Designing a Minibinder for a Cyanobacterial Pentapeptide Repeat Protein

An exposed leucine stands out among the serines, asparagines and aspartates that line the binding site of this target, a pentapeptide repeat-containing protein from Cyanophyceae. The site consists mostly of loops, and the 91-residue minibinder faces it with three helices.

Target sequence: MTAEELLQRYANGERDFTGVDLSDEDFSLAQLSEINLRNAILNQTVFDCANLSGADLSSSYLFQSSFDSTDLSNANLSGSNLAESSFRNALLSNTNFSYTNLSSATFSNASVVSAIFDSALFCDTKMPDGTWRNDGCDFIEEWRRGEFRVS

Starting binder sequence: DLYERSPIIHMLKLIFKAKEGKLTKEEKKELKILQDVMSDIIEELGLNKEFSELLDKLVQSKDPEEVLEKFVEENPEKLEEMEKKYEEKVQ

Computed backbone of the complex, before any changes:
């Protein structure tokens, strides 16, 4: 599916795009609040400056995706592979990152008010204040196999 | 005056305007440039914490313009430094 096809269907009132493959697509500046992208394949997809408030991106493949300056308030990214993703200047209020792979992801300058990071994997992860977290580096393989548990 | 010419203030205004779906074509192009350049400048100046805290205040505020005006009043030297680096990068 292309970004153009998705945007047309979304404008017509569709919200359920569970499991779609949108890898390498560009959704910069798109208005996609409350979209259902559960289990989607979104590797190298760009959402810069988009509105994804309330979106369901859970259990998605988001390797090398970009969410710079994106509104992800109240979004669900739980269980997703976010390795090497970017959230610079993103609005992440109440965003659920539980059980995510955040290795080499950046949250530089992001707002993380009430964001949930329960059991998220941090390895070479840049935090909103510019500091780094590396407390999950030994668990990357367990996460990839679905065996990762932080506590 | 500093409020009106500061690239970081302009970027923040465009970010919140974008979430409402109200950007013009020109503003969309401008925001992409501002996002890339200002994120690098914030990093280079070590201001990630200050900017993250500003963004937190904006998200929680019912009067975001007041938050931005106070930031300008409290941080004139930081804003001037960001502006100078912005001009160097966009030449």
């Amino acid at each position: 599916m292309t970004a153009e096809e998705l945007l047309q269907r979304y404008a017509n009132g569709e919200r359920d795009f569970t499991g779609v493959d949108l890898s390498d697509e560009d959704f910069s500046l798109a208005q996609l609040s409350e979209i259902n992208l559960r289990n989607a394949i979104l590797n190298q997809t760009v959402f810069d400056c988009a509105n994804l408030s309330g979106a369901d991106l859970s259990s998605s493949y988001l390797f090398q995706s970009s969410f710079d300056s994106t509104d992800l308030s109240n979004a669900n990214l739980s269980g997703s592979n976010l390795a090497e993703s970017s959230f610079r200047n993103a609005l992440l209020s109440n965003t659920n990152f539980s059980y995510t792979n955040l290795s080499s992801a950046t949250f530089s300058n992001a707002s993380v008010v009430s964001a949930i990071f329960d059991s998220a994997l941090f390895c070479d992860t840049k935090m909103p204040d510019g500091t780094w977290r590396n407390d999950g580096c030994d668990f990357i393989e367990e996460w990839r196999r679905g065996e990762f548990r932080v506590s | 005056d500093l409020y009106e010419r500061s690239p970081i203030i302009h970027m923040l205004k465009l970010i919140f305007k974008a979430k409402e779906g109200k950007l013009t074509k020109e503003e969309k192009k401008e925001l992409k440039i501002l996002q890339d350049v200002m994120s690098d400048i914030i990093e280079e100046l070590g201001l990630n914490k200050e900017f993250s805290e500003l963004l937190d205040k904006l998200v929680q505020s019912k009067d975001p313009e007041e938050v931005l005006e106070k930031f300008v009043e409290e941080n004139p030297e930081k804003l001037e430094e960001m502006e100078k680096k912005y001009e160097e990068k966009v030449q």

All structures here are computer models, and the outcomes are predicted from them rather than measured. Each step mutates the parent sequence, meaning the best design so far, and is judged against it. Mutations always refer to the binder.

1. Problem: What does F16L do in the first helix? Solution: Predicted binding is about the same, and the parent sequence stays. Binder Phe16 rests against target Leu91, the exposed leucine, whereas Leu16 makes no lasting contact. Binder Lys19 now leans on Leu91, perhaps compensating, although it loses its backbone hydrogen bond with target Asn51.

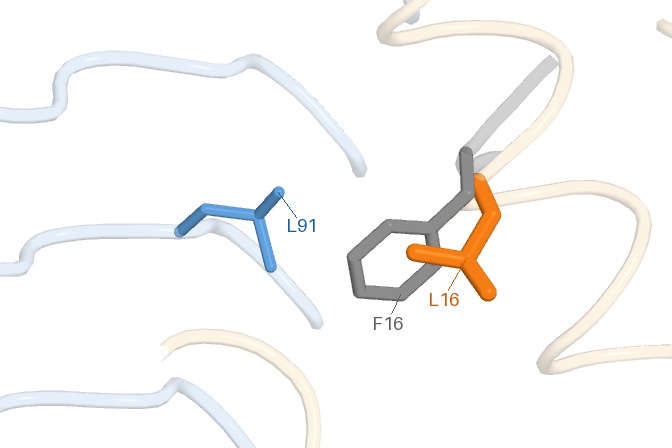
F16L beside target Leu91, with the old side chain gray, the new one orange and target residues blue. Here and below, any dashes link polar atoms that lie close in one sampled model; some don't hold up in repeat predictions, and the text doesn't count them.

2. Problem: How do K28N in the second helix and V59I in the third fare together? Solution: They are predicted to weaken binding greatly and are discarded. Binder Asn28 lies against target Leu29, as the lysine did. Binder Ile59 presses on target Leu91, which the valine only grazed. These contacts do not explain the drop, and neither mutation can be blamed individually.

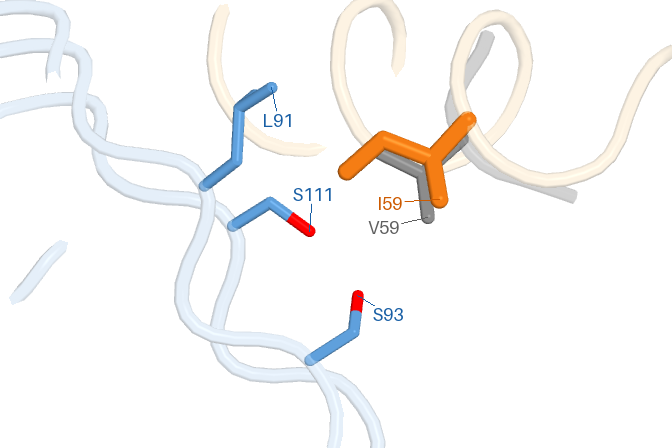
V59I with target Leu91, Ser93 and Ser111.

3. Problem: What follows from F16A? Solution: The design ranks far lower and is dropped. The ring that met target Leu91 is gone, and the binder has no reliable modelled placement. Since leucine is tolerated without a steady target contact, hydrophobic bulk here probably supports the binder's own packing.

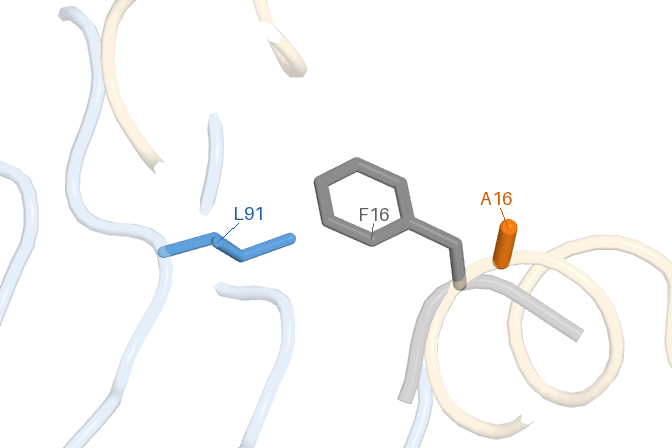
F16A next to target Leu91.

4. Problem: Does N48F, in the third helix, help or hurt? Solution: It is expected to hurt and is not kept. Binder Asn48 hydrogen-bonds to target Asn109 and touches Asp129 and Gly130. Phenylalanine touches all of these and target Lys126 too, but cannot form the hydrogen bond. A large nonpolar ring seems poorly matched to this polar patch.

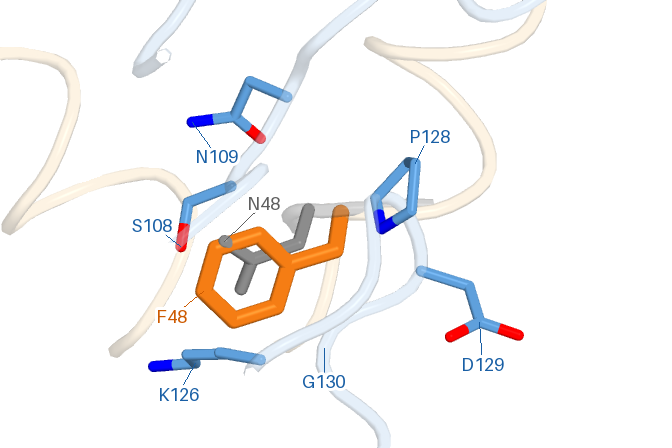
N48F among target Asn109, Lys126, Asp129 and Gly130.

5. Problem: What is the effect of I15T with K19Q, both in the first helix? Solution: Predicted binding is weaker, so the parent sequence remains. Binder Gln19 touches target Leu91, but replaces the salt bridge to target Asp71 with a neutral hydrogen bond and loses the bond with Asn51. Binder Thr15 gives up isoleucine's faint contact with target Ser69. The lost charge pair is a plausible cause, though not an isolated one.

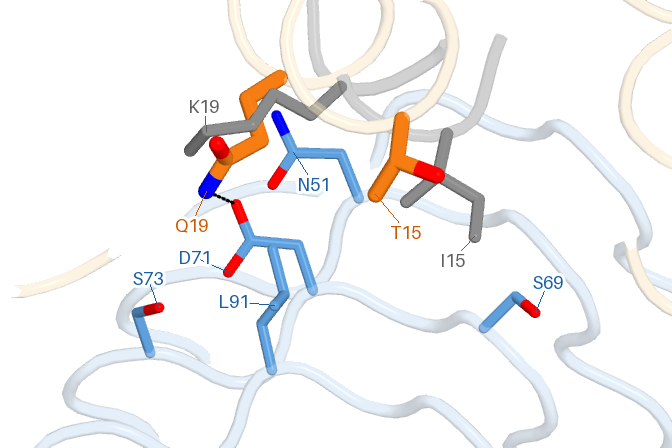
K19Q and I15T near target Asn51, Ser69, Asp71 and Leu91.

6. Problem: How does K19G combined with S52G in the third helix compare? Solution: The pair underperforms badly in silico and is rejected. No dependable pose emerges. Glycine can supply neither binder Lys19's salt bridge to target Asp71 nor binder Ser52's hydrogen bond to the backbone of target Ala110. Its flexibility may also loosen both helices.

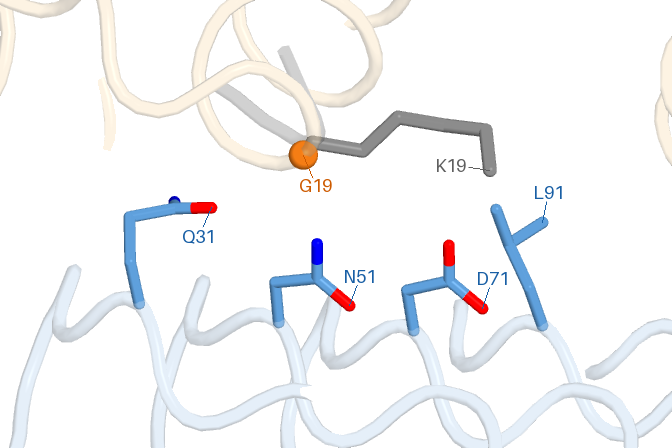
K19G with target Gln31, Asn51, Asp71 and Leu91.

7. Problem: What about S52F alone? Solution: It ranks far lower and is set aside. Binder Ser52 nestles against target Pro128 while bonding to the Ala110 backbone, and with phenylalanine the complex cannot be modelled with confidence. The pocket probably needs a small side chain with a hydroxyl, which neither phenylalanine nor glycine offers.

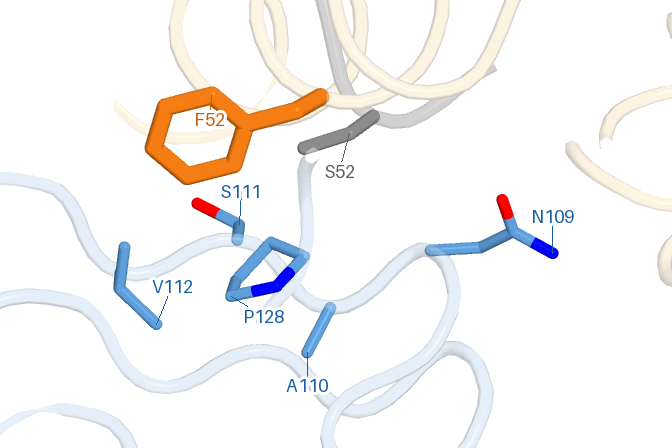
S52F facing target Asn109, Ala110, Ser111 and Pro128.

8. Problem: Where do E20R in the first helix and V59A leave the design? Solution: It underperforms in silico, and neither mutation is retained. Binder Arg20 only brushes target Gln31, like the glutamate before it. Binder Ala59 still skims target Leu91 but no longer reaches Ser93 or Ser111. Binder Lys19 also loses its bond with target Asn51. These small losses may add up, but the cause is unclear.

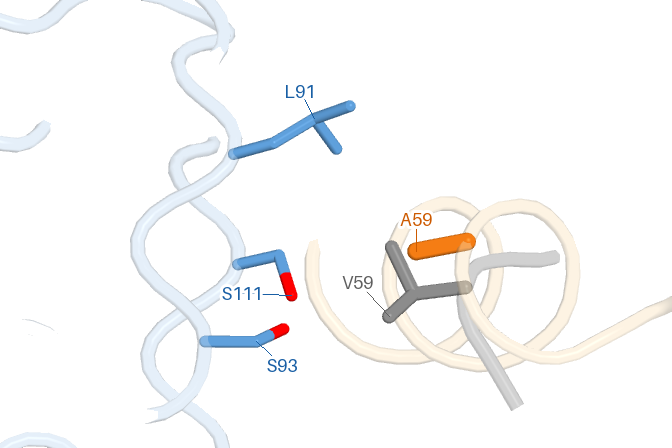
V59A near target Leu91, Ser93 and Ser111.

9. Problem: What results from pairing S39A in the second helix with V59L? Solution: The combination is predicted to weaken binding and is dropped. Binder Ala39 loses serine's light contacts with target Arg88 and Asn89, while binder Leu59 settles against target Leu91. Every replacement of binder Val59 so far accompanies a decline, but always alongside another mutation, so a preference for valine is tentative.

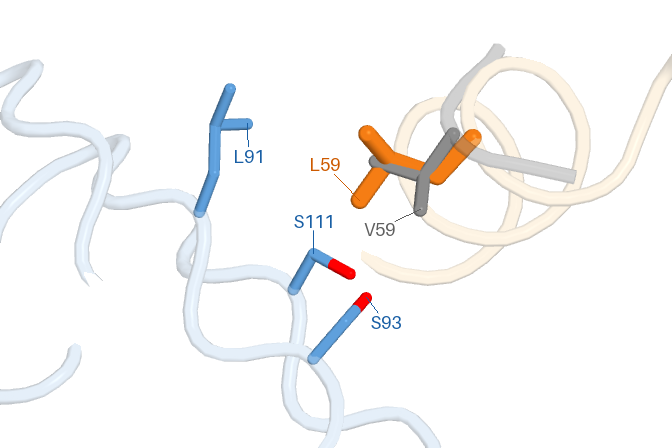
V59L alongside target Leu91, Ser93 and Ser111.

10. Problem: How do L31Y and Q35T, one turn apart in the second helix, perform? Solution: They outperform the parent sequence in silico and both carry forward. Binder Tyr31 keeps leucine's contact with target Cys49 and adds a hydrogen bond to the Ser69 backbone. Binder Thr35 loses glutamine's bond to Ser69 and sits only lightly on the surface. New contacts join binder Ile15 to target Leu91 and binder Lys32 to target Asp48. The pair may seat the helices better, though the credit cannot be divided.

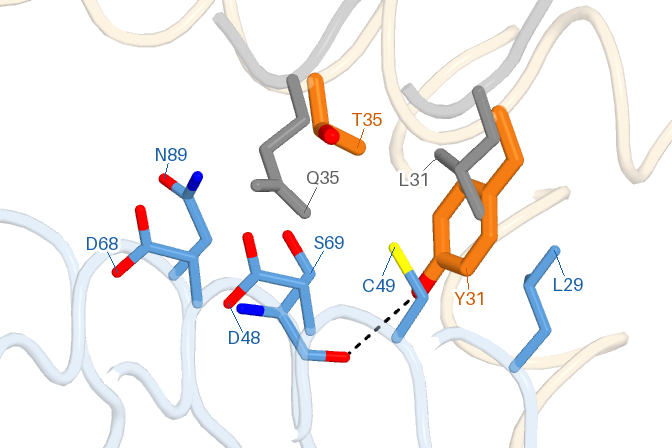
Q35T and L31Y with target Asp48, Cys49, Asp68 and Ser69.

11. Problem: What does G21K do in the loop after the first helix? Solution: It is expected to hurt and is not adopted. Binder Lys21 leans on target Gln31, which glycine hardly reached, but binder Lys32 loses contact with target Asp48. Glycine permits backbone angles that lysine disfavors, and this turn may depend on them.

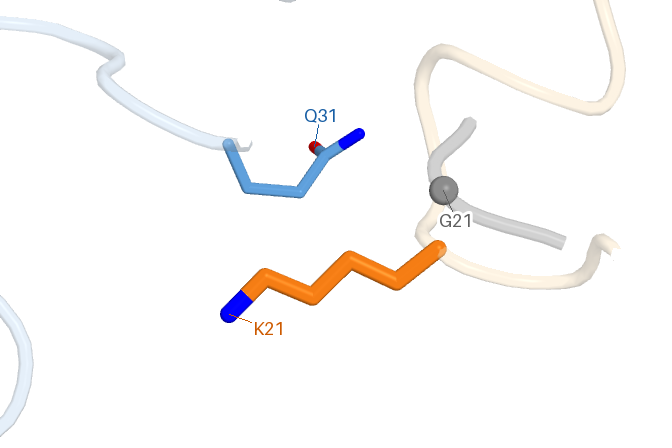
G21K beside target Gln31.

12. Problem: How does N48D affect the design? Solution: Predicted binding is weaker, leaving the parent sequence unchanged. Binder Asp48 stays against target Asp129 and Gly130 but loses the hydrogen bond to Asn109. Repulsion between the neighboring aspartates is a likely cost, and a new salt bridge from binder Glu43 to target Arg88 does not make up the difference.

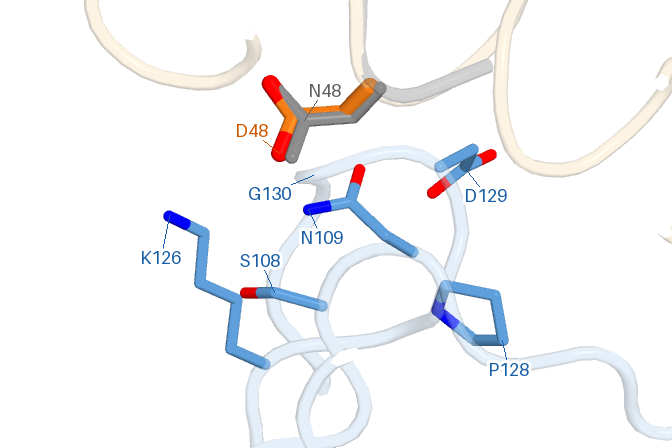
N48D near target Asn109, Asp129 and Gly130.

13. Problem: What happens when I15M accompanies N48S? Solution: The pair is predicted to strengthen binding and enters the parent sequence. Binder Met15 maintains the hydrophobic contact with target Leu91. Binder Ser48 keeps the hydrogen bond to target Asn109 and the contact with Asp129, without adding charge or bulk. Binder Glu43 forms a salt bridge with target Arg88, while binder Tyr31 loses its bond to target Ser69. Either mutation could account for the gain.

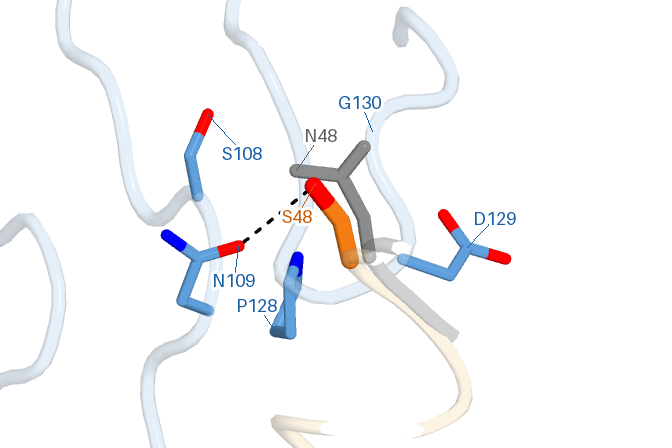
N48S with target Ser108, Asn109 and Asp129.

14. Problem: What comes of I8Q in the first helix? Solution: It ranks higher and is carried forward. Neither side chain holds a steady target contact, so the effect is presumably indirect. Binder Tyr31 regains its bond to the target Ser69 backbone, and binder Thr35 meets target Asp68. Binder Ser48 loses its hydrogen bond to target Asn109, so that bond appears dispensable in this design.

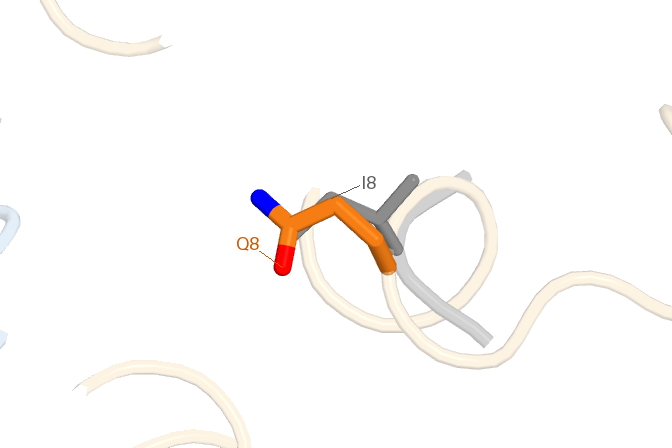
I8Q, with no target residue close enough to be drawn.

15. Problem: How does the design respond to T35S with D56Q in the third helix? Solution: Predicted binding is much weaker, and both are discarded. In the parent sequence, binder Thr35 now hydrogen-bonds to target Ser69 and fits against Cys49, Asp68 and Ser69. Serine, lacking the methyl group, keeps only the bond. Binder Gln56 still touches target Val113 but loses aspartate's hydrogen bond and packing with Ser111. Either loss could matter.

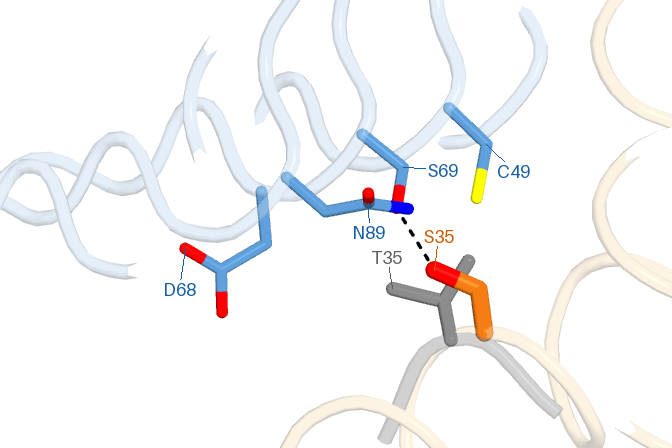
T35S among target Cys49, Asp68, Ser69 and Asn89.

16. Problem: What is the outcome of M15K with S48V? Solution: The design ranks far lower and is rejected. Binder Lys15 hydrogen-bonds to the target Asn89 backbone, but brings a charge beside nonpolar Leu91, where methionine lay. Binder Val48 extends serine's contact with target Asp129 to Ser108 and Asn109, placing a nonpolar group on a polar patch, as phenylalanine did. Both mismatches may contribute.

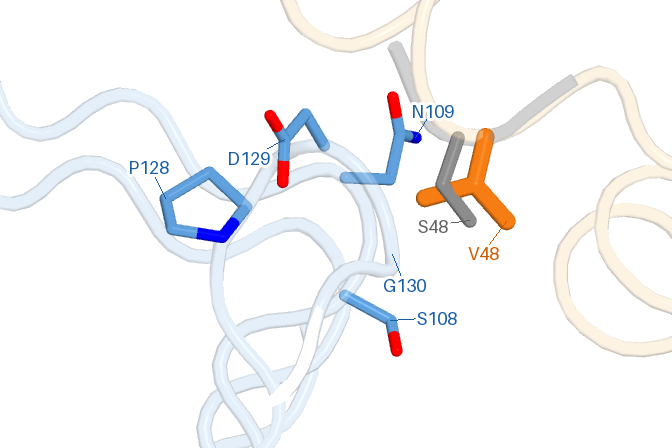
S48V against target Ser108, Asn109 and Asp129.

17. Problem: What do K49Q and D56N do in the third helix? Solution: Predicted binding is essentially unchanged, so the parent sequence stands. Binder Gln49 touches target Asp129 as the lysine did. Binder Asn56 preserves the hydrogen bond to target Ser111 and the packing against Ser111 and Val113. Together with the glutamine of step 15, this suggests that length matters more than charge at position 56.

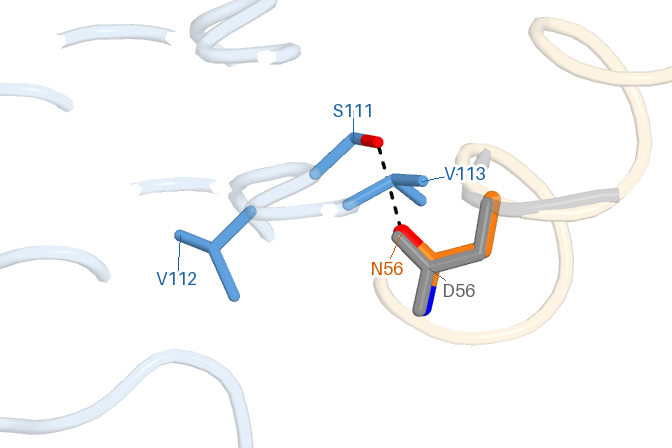
D56N with target Ser111, Val112 and Val113.

The best design comes from step 14 and carries I8Q, I15M, L31Y, Q35T and N48S. It far outperforms the starting binder in silico, and its interface is modelled with confidence.

Final binder sequence: DLYERSPQIHMLKLMFKAKEGKLTKEEKKEYKILTDVMSDIIEELGLSKEFSELLDKLVQSKDPEEVLEKFVEENPEKLEEMEKKYEEKVQ

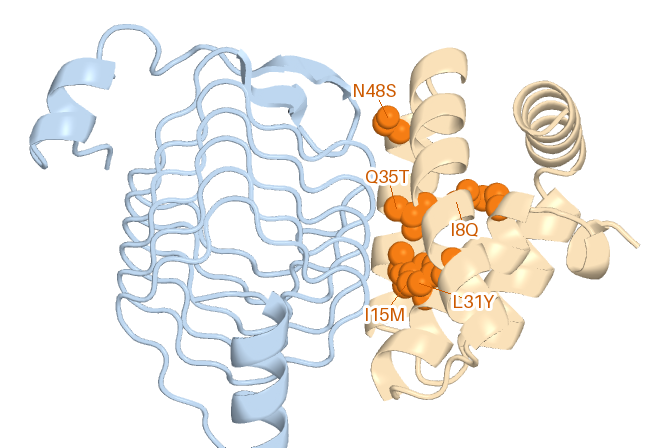
The whole final complex, with the target pale blue, the binder pale orange and side chains that differ from the start as orange spheres.

The predictions favor a binder that covers target Leu91 with nonpolar groups, here binder Met15 and Leu55, and meets the surrounding loops with well-sized polar ones. In the first helix, they favor a sizeable hydrophobic residue at 16, a lysine at 19 to pair with target Asp71, and glutamine over isoleucine at 8. In the second, binder Tyr31 and Thr35 combine packing on target Cys49 with hydrogen bonds to Ser69. Binder Lys32 pairs with target Asp48, and binder Asp40 and Glu43 with target Arg88, although these charged binder positions go untested. In the third helix, the models prefer a small, neutral polar residue at 48, serine at 52 for the target Ala110 backbone, and aspartate or asparagine at 56 for target Ser111.

The clearest predicted penalties come from alanine at binder position 16, replacing the loop glycine at 21, a ring or negative charge at 48, and a ring at 52. Paired mutations argue more tentatively against lysine at 15, removing the lysine at 19, serine at 35, glutamine at 56 and replacing the valine at 59. Extra contact alone is not favored when the side chain's size or polarity mismatches the surface it touches.